Changing an antibody Fv against a rhodanese domain

The starting design is an antibody Fv that sits on a patch of loops and a little helix in a rhodanese domain-containing protein from Alphaproteobacteria. Its heavy chain (HC) makes nearly all the contacts, with a small contribution from the light chain (LC).

Target sequence: MTKLTAYDAIQHAAAGKITVIDVREAAEVKSSGIAKGALHIPLATLVMKANPQGPDFDARLGQGKPIAVYCAVGGRAGMATQTLQRMGYEAHNIGGFGDWVSAGGPVA

Starting design: VH: EVTLKESGPALVKPTQTLTLTCTFSGFSISSSSFAAGWIRQPPGKALEWLANIYIDDFKQYNPSLKNRLTISKDTSKNQVVLTMTNMDPVDTATYYCARLRVRTFDVWGQGTMVTVSS VL: DIQMTQSPSSLSASVGDRVTITCLASEDIGRRLAWYQQKPGKAPKLLIYAADNLQSGVPSRFSGSGSGTDYTLTISSLQPEDFATYYCQQKKDIPLTFGGGTKVEIK

Predicted complex (target, then binder):
Amino acid sequence: MTKLTAYDAIQHAAAGKITVIDVREAAEVKSSGIAKGALHIPLATLVMKANPQGPDFDARLGQGKPIAVYCAVGGRAGMATQTLQRMGYEAHNIGGFGDWVSAGGPVA
Amino acid sequence: EVTLKESGPALVKPTQTLTLTCTFSGFSISSSSFAAGWIRQPPGKALEWLANIYIDDFKQYNPSLKNRLTISKDTSKNQVVLTMTNMDPVDTATYYCARLRVRTFDVWGQGTMVTVSS
Amino acid sequence: DIQMTQSPSSLSASVGDRVTITCLASEDIGRRLAWYQQKPGKAPKLLIYAADNLQSGVPSRFSGSGSGTDYTLTISSLQPEDFATYYCQQKKDIPLTFGGGTKVEIK
Repeated sequence: MTKLTAYDAIQHAAAGKITVIDVREAAEVKSSGIAKGALHIPLATLVMKANPQGPDFDARLGQGKPIAVYCAVGGRAGMATQTLQRMGYEAHNIGGFGDWVSAGGPVA
Repeated sequence: EVTLKESGPALVKPTQTLTLTCTFSGFSISSSSFAAGWIRQPPGKALEWLANIYIDDFKQYNPSLKNRLTISKDTSKNQVVLTMTNMDPVDTATYYCARLRVRTFDVWGQGTMVTVSS
Repeated sequence: DIQMTQSPSSLSASVGDRVTITCLASEDIGRRLAWYQQKPGKAPKLLIYAADNLQSGVPSRFSGSGSGTDYTLTISSLQPEDFATYYCQQKKDIPLTFGGGTKVEIK
């Protein structure tokens, strides 16, 4: 599998072909903003939001798109990616919010 | 308990536009877990998927019908709406709405039979 | 489009029989498959999702198996309420597609 970069994710997100997740905590997002169009799902809640059998499932994860995950620097995104892959999602770690910004990604 | 109920006309003339509504009870379509779809079944034939809609207004249409279909939601009425233009006798079918969970339909309405004839 | 071919199209069986229904996908769908039961005049009911996961409230005599292109629904001991038509559905790609159905009838 070719590693998906932040630059690749920006292009796919603009085309509506990928779902982007920010797994940082709310305070981090409030401080910096969020990748435009990304879902904010803190790592601690990810399993509940991604479980299609649970009451807290986020239906946007069930659209059949690949999922790109970022956090502050990439560590939490790696854990999130592994978790989503075990749950049957096509998931990619695209590093940190800084990588998104440095690659020219739009911010909300 | 989550239930879905389809409503709309039982008889439509060729070339007319069909509008169907699906009313959710026991579940809010404003929920982050909301997604729904429409499926039809001609008499004695297999199921055919028509369209999906998600909480974020993302929509997917069967490519063979996409220029005839519009799916929307009305959160104030807790309803999903399907519009199908230029109806033809081959479109005669039972139309179902269903709740969607990762492209699988876990709760179905009872269905509404639509006959297209002069 | 991914085509789903079900076999047999119909079968006759007695209460207590083990029934096996197969579904063949035109390409590898990676276990992205669901099974539905439909009784005459009624809406379909989800039985199995993701190839082998039993939907809540569905009796344990129903089971799913398979991988790649080949999938199977098994009813270990047929009950009177199981006489129905069964459909598979792939959820890998749009358009979502269903098999042609398998009608299970009383012998």

Numbering runs sequentially along each chain, and residues without an HC or LC label belong to the target. In CDR-H1, HC Ser32 and HC Ser33 form backbone hydrogen bonds with Ala59 and Phe57. CDR-H2 covers Ala59, Arg60, Gln63 and Lys65, while CDR-H3 sets HC Val102 against Pro52, Phe57 and Gly62. LC Tyr49 rests on Gln53.

All structures and outcomes here are computed, not measured, with changes in binding reflecting how a structure predictor rates each interface. Each mutant is made from the best design so far, called the parent.

Q: What happens on changing HC aspartate 56 to leucine, HC glutamine 60 to isoleucine, HC arginine 101 to phenylalanine and HC arginine 103 to tyrosine?

A: The mutant is a far poorer predicted binder, and the parent stays. In the parent, HC Asp56, HC Gln60 and HC Arg103 all hydrogen bond to Gln63, while HC Arg101 grazes Pro52 and Phe57. The mutant cannot be placed reliably on the target. Depriving Gln63 of polar partners is a plausible cause, but no single change can be blamed.

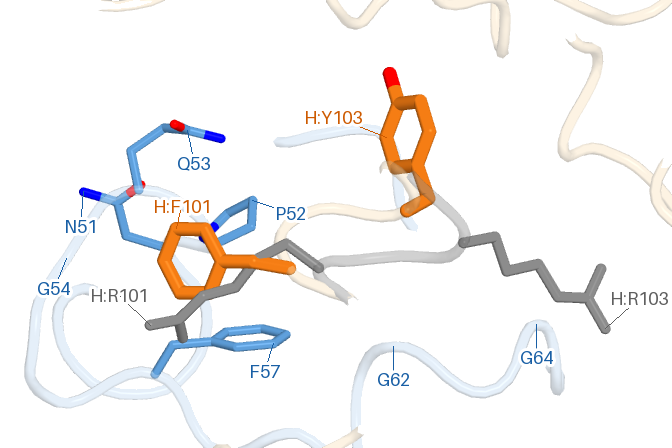
HC arginine 103 to tyrosine and HC arginine 101 to phenylalanine are laid onto the parent's pose, with old side chains gray, new ones orange, and target residues including Pro52, Phe57 and Gly62 blue. Throughout, dashed lines are the polar contacts of just the one model drawn; the discussion ignores those that don't recur across predictions.

Q: What does HC isoleucine 55 to valine do?

A: The modelled interaction gets stronger, making this the new parent. Both side chains lie against Arg60, and the differences appear elsewhere: HC Ser33 gains hydrogen bonds to the backbone of Pro55 and Phe57, and HC Arg101 settles onto Phe57. Trimming one carbon may let the neighbouring loops seat more closely.

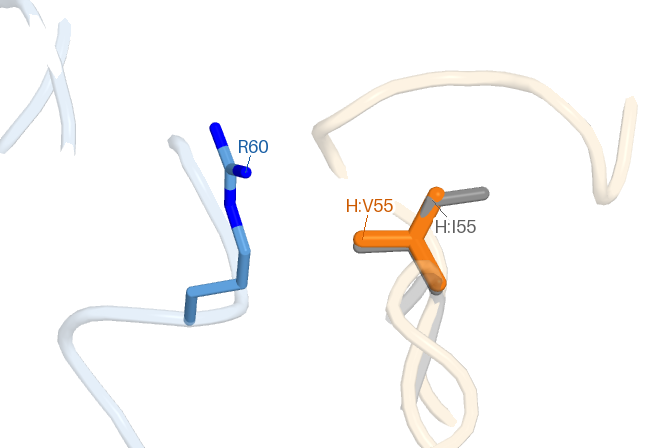
HC isoleucine 55 to valine is shown beside Arg60.

Q: How about HC phenylalanine 58 to histidine?

A: It comes out behind in the prediction and is dropped. Phenylalanine spans Gln63 and Lys65, whereas histidine keeps only Gln63. HC Ser33 also loses its bond to Pro55, and HC Tyr54 its contact with Ala59. The smaller, more polar ring probably offers less surface to the lysine's hydrocarbon stem.

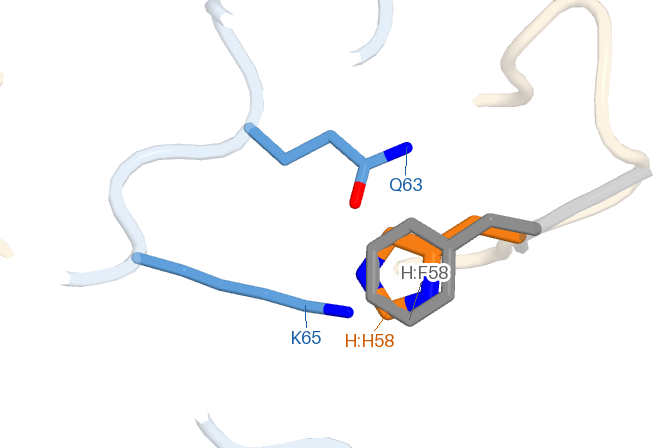
HC phenylalanine 58 to histidine is shown with Gln63 and Lys65.

Q: What comes of pairing HC tyrosine 54 to tryptophan with HC phenylalanine 58 to tyrosine?

A: This is a better predicted binder, and both changes carry forward. HC Trp54 keeps the contacts with Ala59 and Gln63, reaches Gly62, and adds a hydrogen bond to the Ala59 backbone, as suits a broad ring with an NH donor. HC Tyr58 still spans Gln63 and Lys65, while HC Arg103 slips off Gly64. The new contacts belong to the tryptophan, but the two contributions cannot be separated.

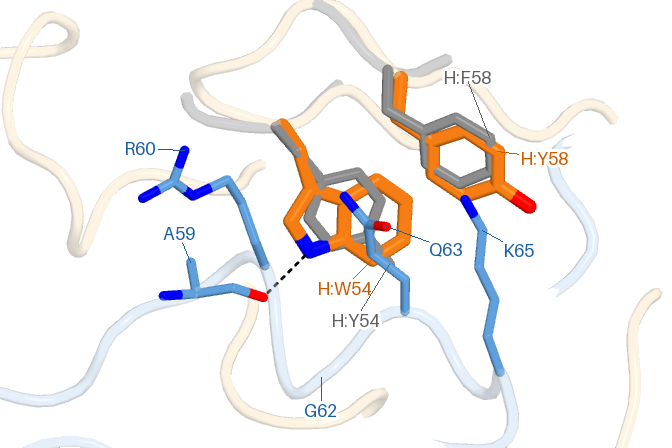
HC tyrosine 54 to tryptophan and HC phenylalanine 58 to tyrosine appear with Ala59, Gly62, Gln63 and Lys65.

Q: And HC tyrosine 58 to arginine with HC arginine 101 to leucine?

A: The modelled interaction gets much weaker, so neither is kept. The parent has HC Tyr58 against Gln63 and Lys65, and HC Arg101 against Phe57, but no trustworthy arrangement emerges for the mutant. Arginine might repel Lys65, or the shorter leucine might miss Phe57.

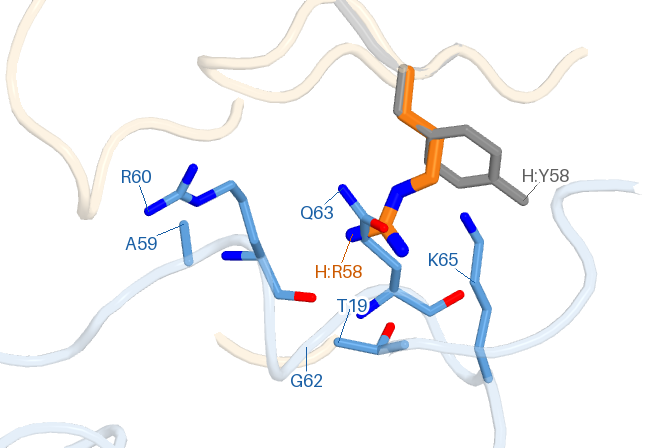
HC tyrosine 58 to arginine is laid onto the parent's pose near Gln63 and Lys65.

Q: How does HC aspartate 56 to asparagine fare?

A: It falls far behind in the prediction and is discarded. Asparagine still leans on Arg60 but lacks aspartate's hydrogen bond to Gln63. HC Ser33 loses a bond to the Phe57 backbone, although HC Arg103 regains Gly64. Since the two side chains are almost the same size, the negative charge probably matters, both beside the positive Arg60 and in accepting the bond from Gln63.

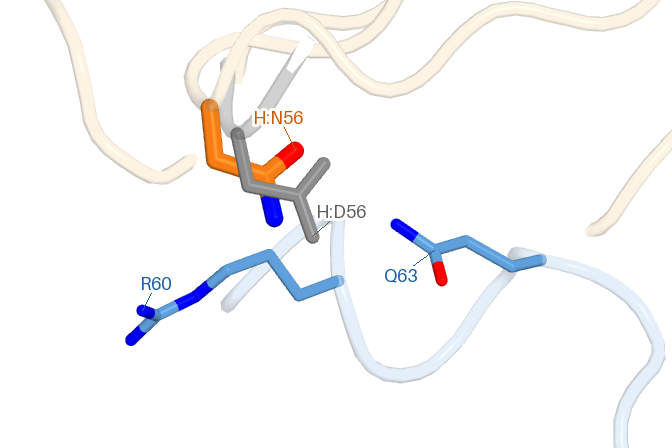
HC aspartate 56 to asparagine is shown with Arg60 and Gln63.

Q: What follows from HC serine 32 to lysine plus HC tyrosine 58 to glutamine?

A: A much poorer predicted binder results, and the parent stands. HC Ser32 had a backbone bond to Ala59, and HC Tyr58 covered Gln63 and Lys65. Where the mutant sits is uncertain. A long lysine could crowd that close backbone approach, and glutamine lacks the ring's flat surface, so either change may contribute.

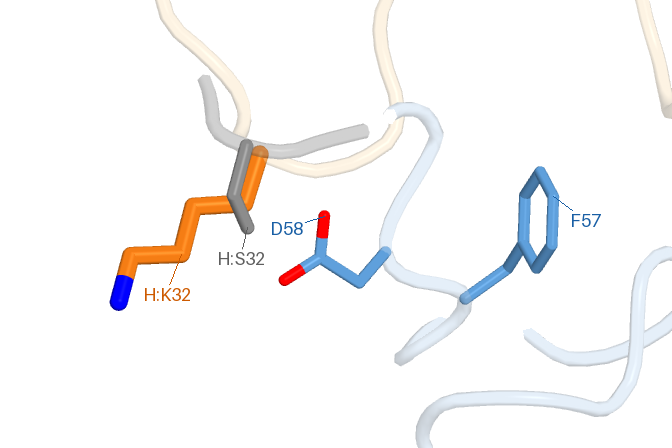
HC serine 32 to lysine is shown near Phe57 and Asp58.

Q: What is the effect of HC arginine 103 to leucine?

A: The mutant comes out ahead in the prediction and becomes the parent. Arginine hydrogen bonds to the Gln63 backbone, whereas leucine only brushes Gly62 and Gly64. The contacts do not explain the gain, though they suggest that this hydrogen bond is dispensable.

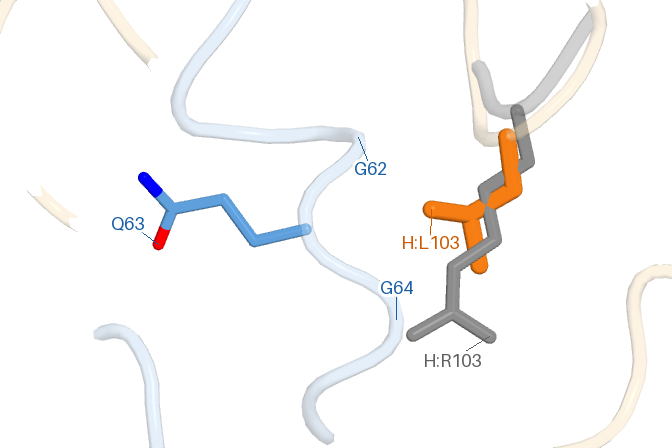
HC arginine 103 to leucine appears with Gly62, Gln63 and Gly64.

Q: What about HC tryptophan 54 to serine?

A: The modelled interaction becomes far weaker, and tryptophan stays. Serine hydrogen bonds to Gln63 but gives up the bond to Ala59 and the packing across Ala59, Gly62 and Gln63. HC Asp56 loses both Arg60 and Gln63. New contacts appear, with HC Val55 on Ala59, HC Val102 on Tyr89, and a salt bridge from LC Arg32 to Glu90. Together these suggest that without the large ring, the antibody shifts into a less favorable position.

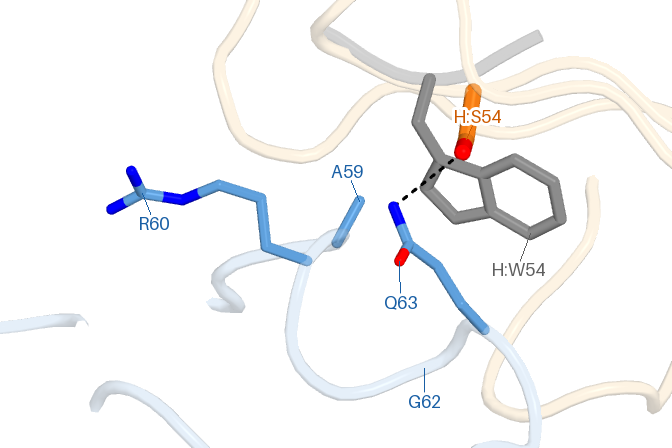
HC tryptophan 54 to serine is shown with Ala59, Arg60, Gly62 and Gln63.

Q: How do HC phenylalanine 34 to asparagine, HC alanine 35 to valine, HC tyrosine 58 to tryptophan and LC tyrosine 49 to asparagine do together?

A: They come out far behind in the prediction, and none is retained. In the parent, HC Phe34 and HC Ala35 only skim Ala59, HC Tyr58 meets Gln63 and Lys65, and LC Tyr49 meets Gln53. The mutant's placement is too doubtful to read contacts from. Reshaping CDR-H1, enlarging one contact ring or removing the other could each be responsible.

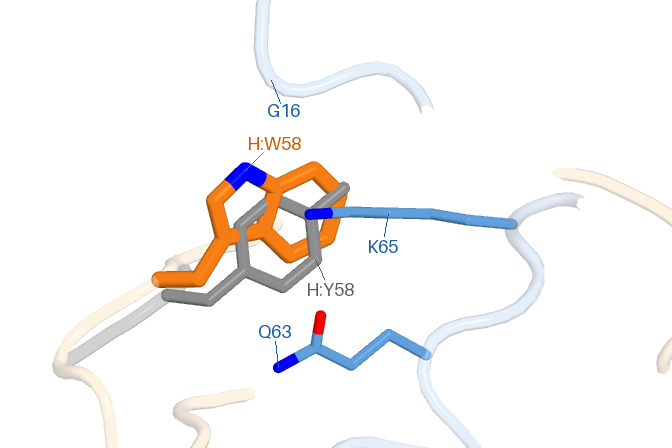
HC tyrosine 58 to tryptophan is laid onto the parent's pose near Gly16, Gln63 and Lys65.

Q: Where does HC alanine 36 to glycine lead?

A: The prediction is about level, so the parent is unchanged. Neither residue touches the target consistently, and the missing methyl group seems to matter little.

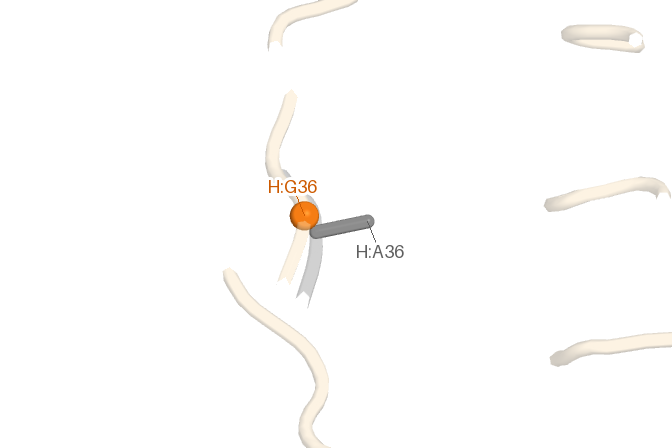
HC alanine 36 to glycine is shown, with no target residue close enough to draw.

Q: What does LC aspartate 93 to serine do?

A: The modelled interaction stays much the same, and the parent is kept. This CDR-L3 position makes no lasting contact with the target in either form, which probably explains why removing its charge has little effect.

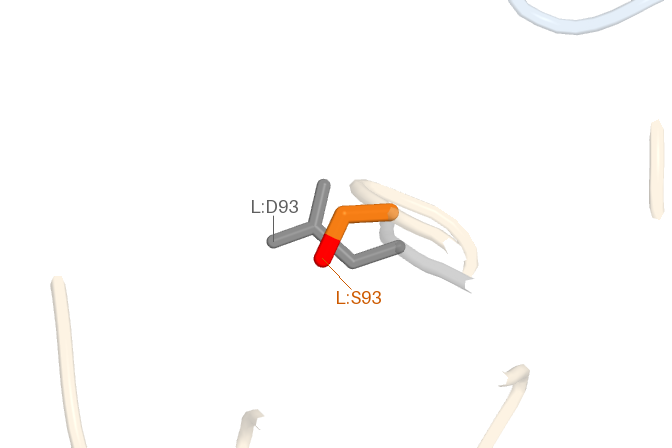
LC aspartate 93 to serine is shown, with no target residue in drawing range.

Q: What happens with HC tyrosine 58 to glutamate and LC tyrosine 49 to arginine?

A: The mutant is a far poorer predicted binder and is set aside. HC Glu58 still touches Gln63 and trades packing on Lys65 for a salt bridge. LC Arg49 keeps the contact with Gln53 and adds a hydrogen bond. These contacts look attractive and do not account for the loss. Perhaps polar bonds, which compete with water, cannot make up for two lost aromatic rings.

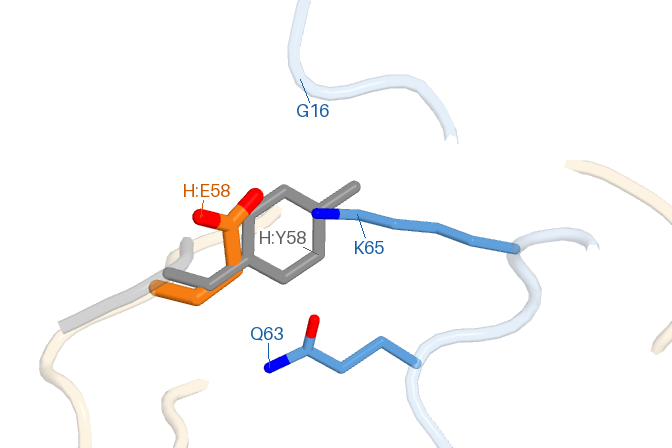
HC tyrosine 58 to glutamate appears with Gly16, Gln63 and Lys65.

Q: How about LC arginine 31 to asparagine, LC arginine 32 to lysine, LC glutamine 55 to methionine and LC aspartate 93 to serine?

A: The modelled interaction gets stronger, and all four enter the parent. LC Gln55 hardly reaches Gln53, but the flexible, less polar LC Met55 lies against it. The other three positions have no consistent target contact before or after. The methionine offers a possible explanation, although it is not tested alone.

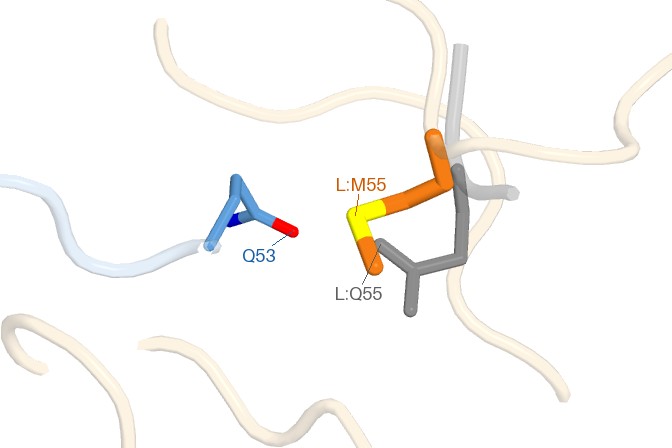
LC glutamine 55 to methionine is shown beside Gln53.

Q: How does HC valine 102 to arginine fare?

A: It comes out far behind in the prediction, and valine remains. Valine nestles among Pro52, Phe57 and Gly62, whereas the mutant finds no dependable binding position. A long, charged side chain is probably a poor match for this nonpolar spot.

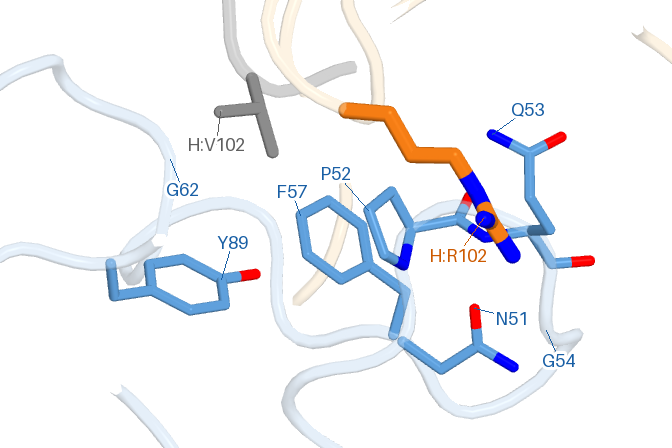
HC valine 102 to arginine is laid onto the parent's pose near Pro52, Phe57, Gly62 and Tyr89.

The best design overall combines HC Trp54, HC Val55, HC Tyr58 and HC Leu103 with LC Asn31, LC Lys32, LC Met55 and LC Ser93. It is a far better predicted binder than the start, and its interface is modelled with confidence.

Final design: VH: EVTLKESGPALVKPTQTLTLTCTFSGFSISSSSFAAGWIRQPPGKALEWLANIWVDDYKQYNPSLKNRLTISKDTSKNQVVLTMTNMDPVDTATYYCARLRVLTFDVWGQGTMVTVSS VL: DIQMTQSPSSLSASVGDRVTITCLASEDIGNKLAWYQQKPGKAPKLLIYAADNLMSGVPSRFSGSGSGTDYTLTISSLQPEDFATYYCQQKKSIPLTFGGGTKVEIK

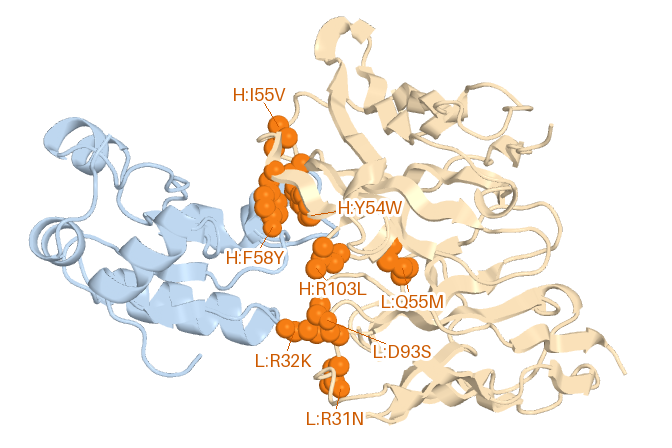
The whole final complex shows the target in pale blue and the binder in pale orange, with side chains that differ from the start as orange spheres.

Against this target, the predictions favor a CDR-H2 built around Gln63. That means a large ring at HC 54, with tryptophan also bonding to the Ala59 backbone, a compact valine at HC 55 against Arg60, and aspartate at HC 56 engaging both Arg60 and Gln63. Phenylalanine or tyrosine at HC 58 spans Gln63 and Lys65, and HC Gln60 bonds to the Gln63 backbone.

Around that center, the favored design keeps HC Ser32 and HC Ser33 bonded to the target's backbone, HC Arg101 along Pro52 and Phe57, and a small hydrophobic residue at HC 102. Leucine is preferred to arginine at HC 103, and LC Tyr49 and LC Met55 cover Gln53.

The predictions argue against shrinking HC 54, neutralizing HC 56, placing histidine at HC 58, or putting a bulky charge at HC 102. Arginine, glutamine, glutamate and tryptophan at HC 58 also fare badly, though always alongside other changes. An extra hydrogen bond or salt bridge is no guarantee of stronger predicted binding here, especially when it comes at the cost of a well-packed ring.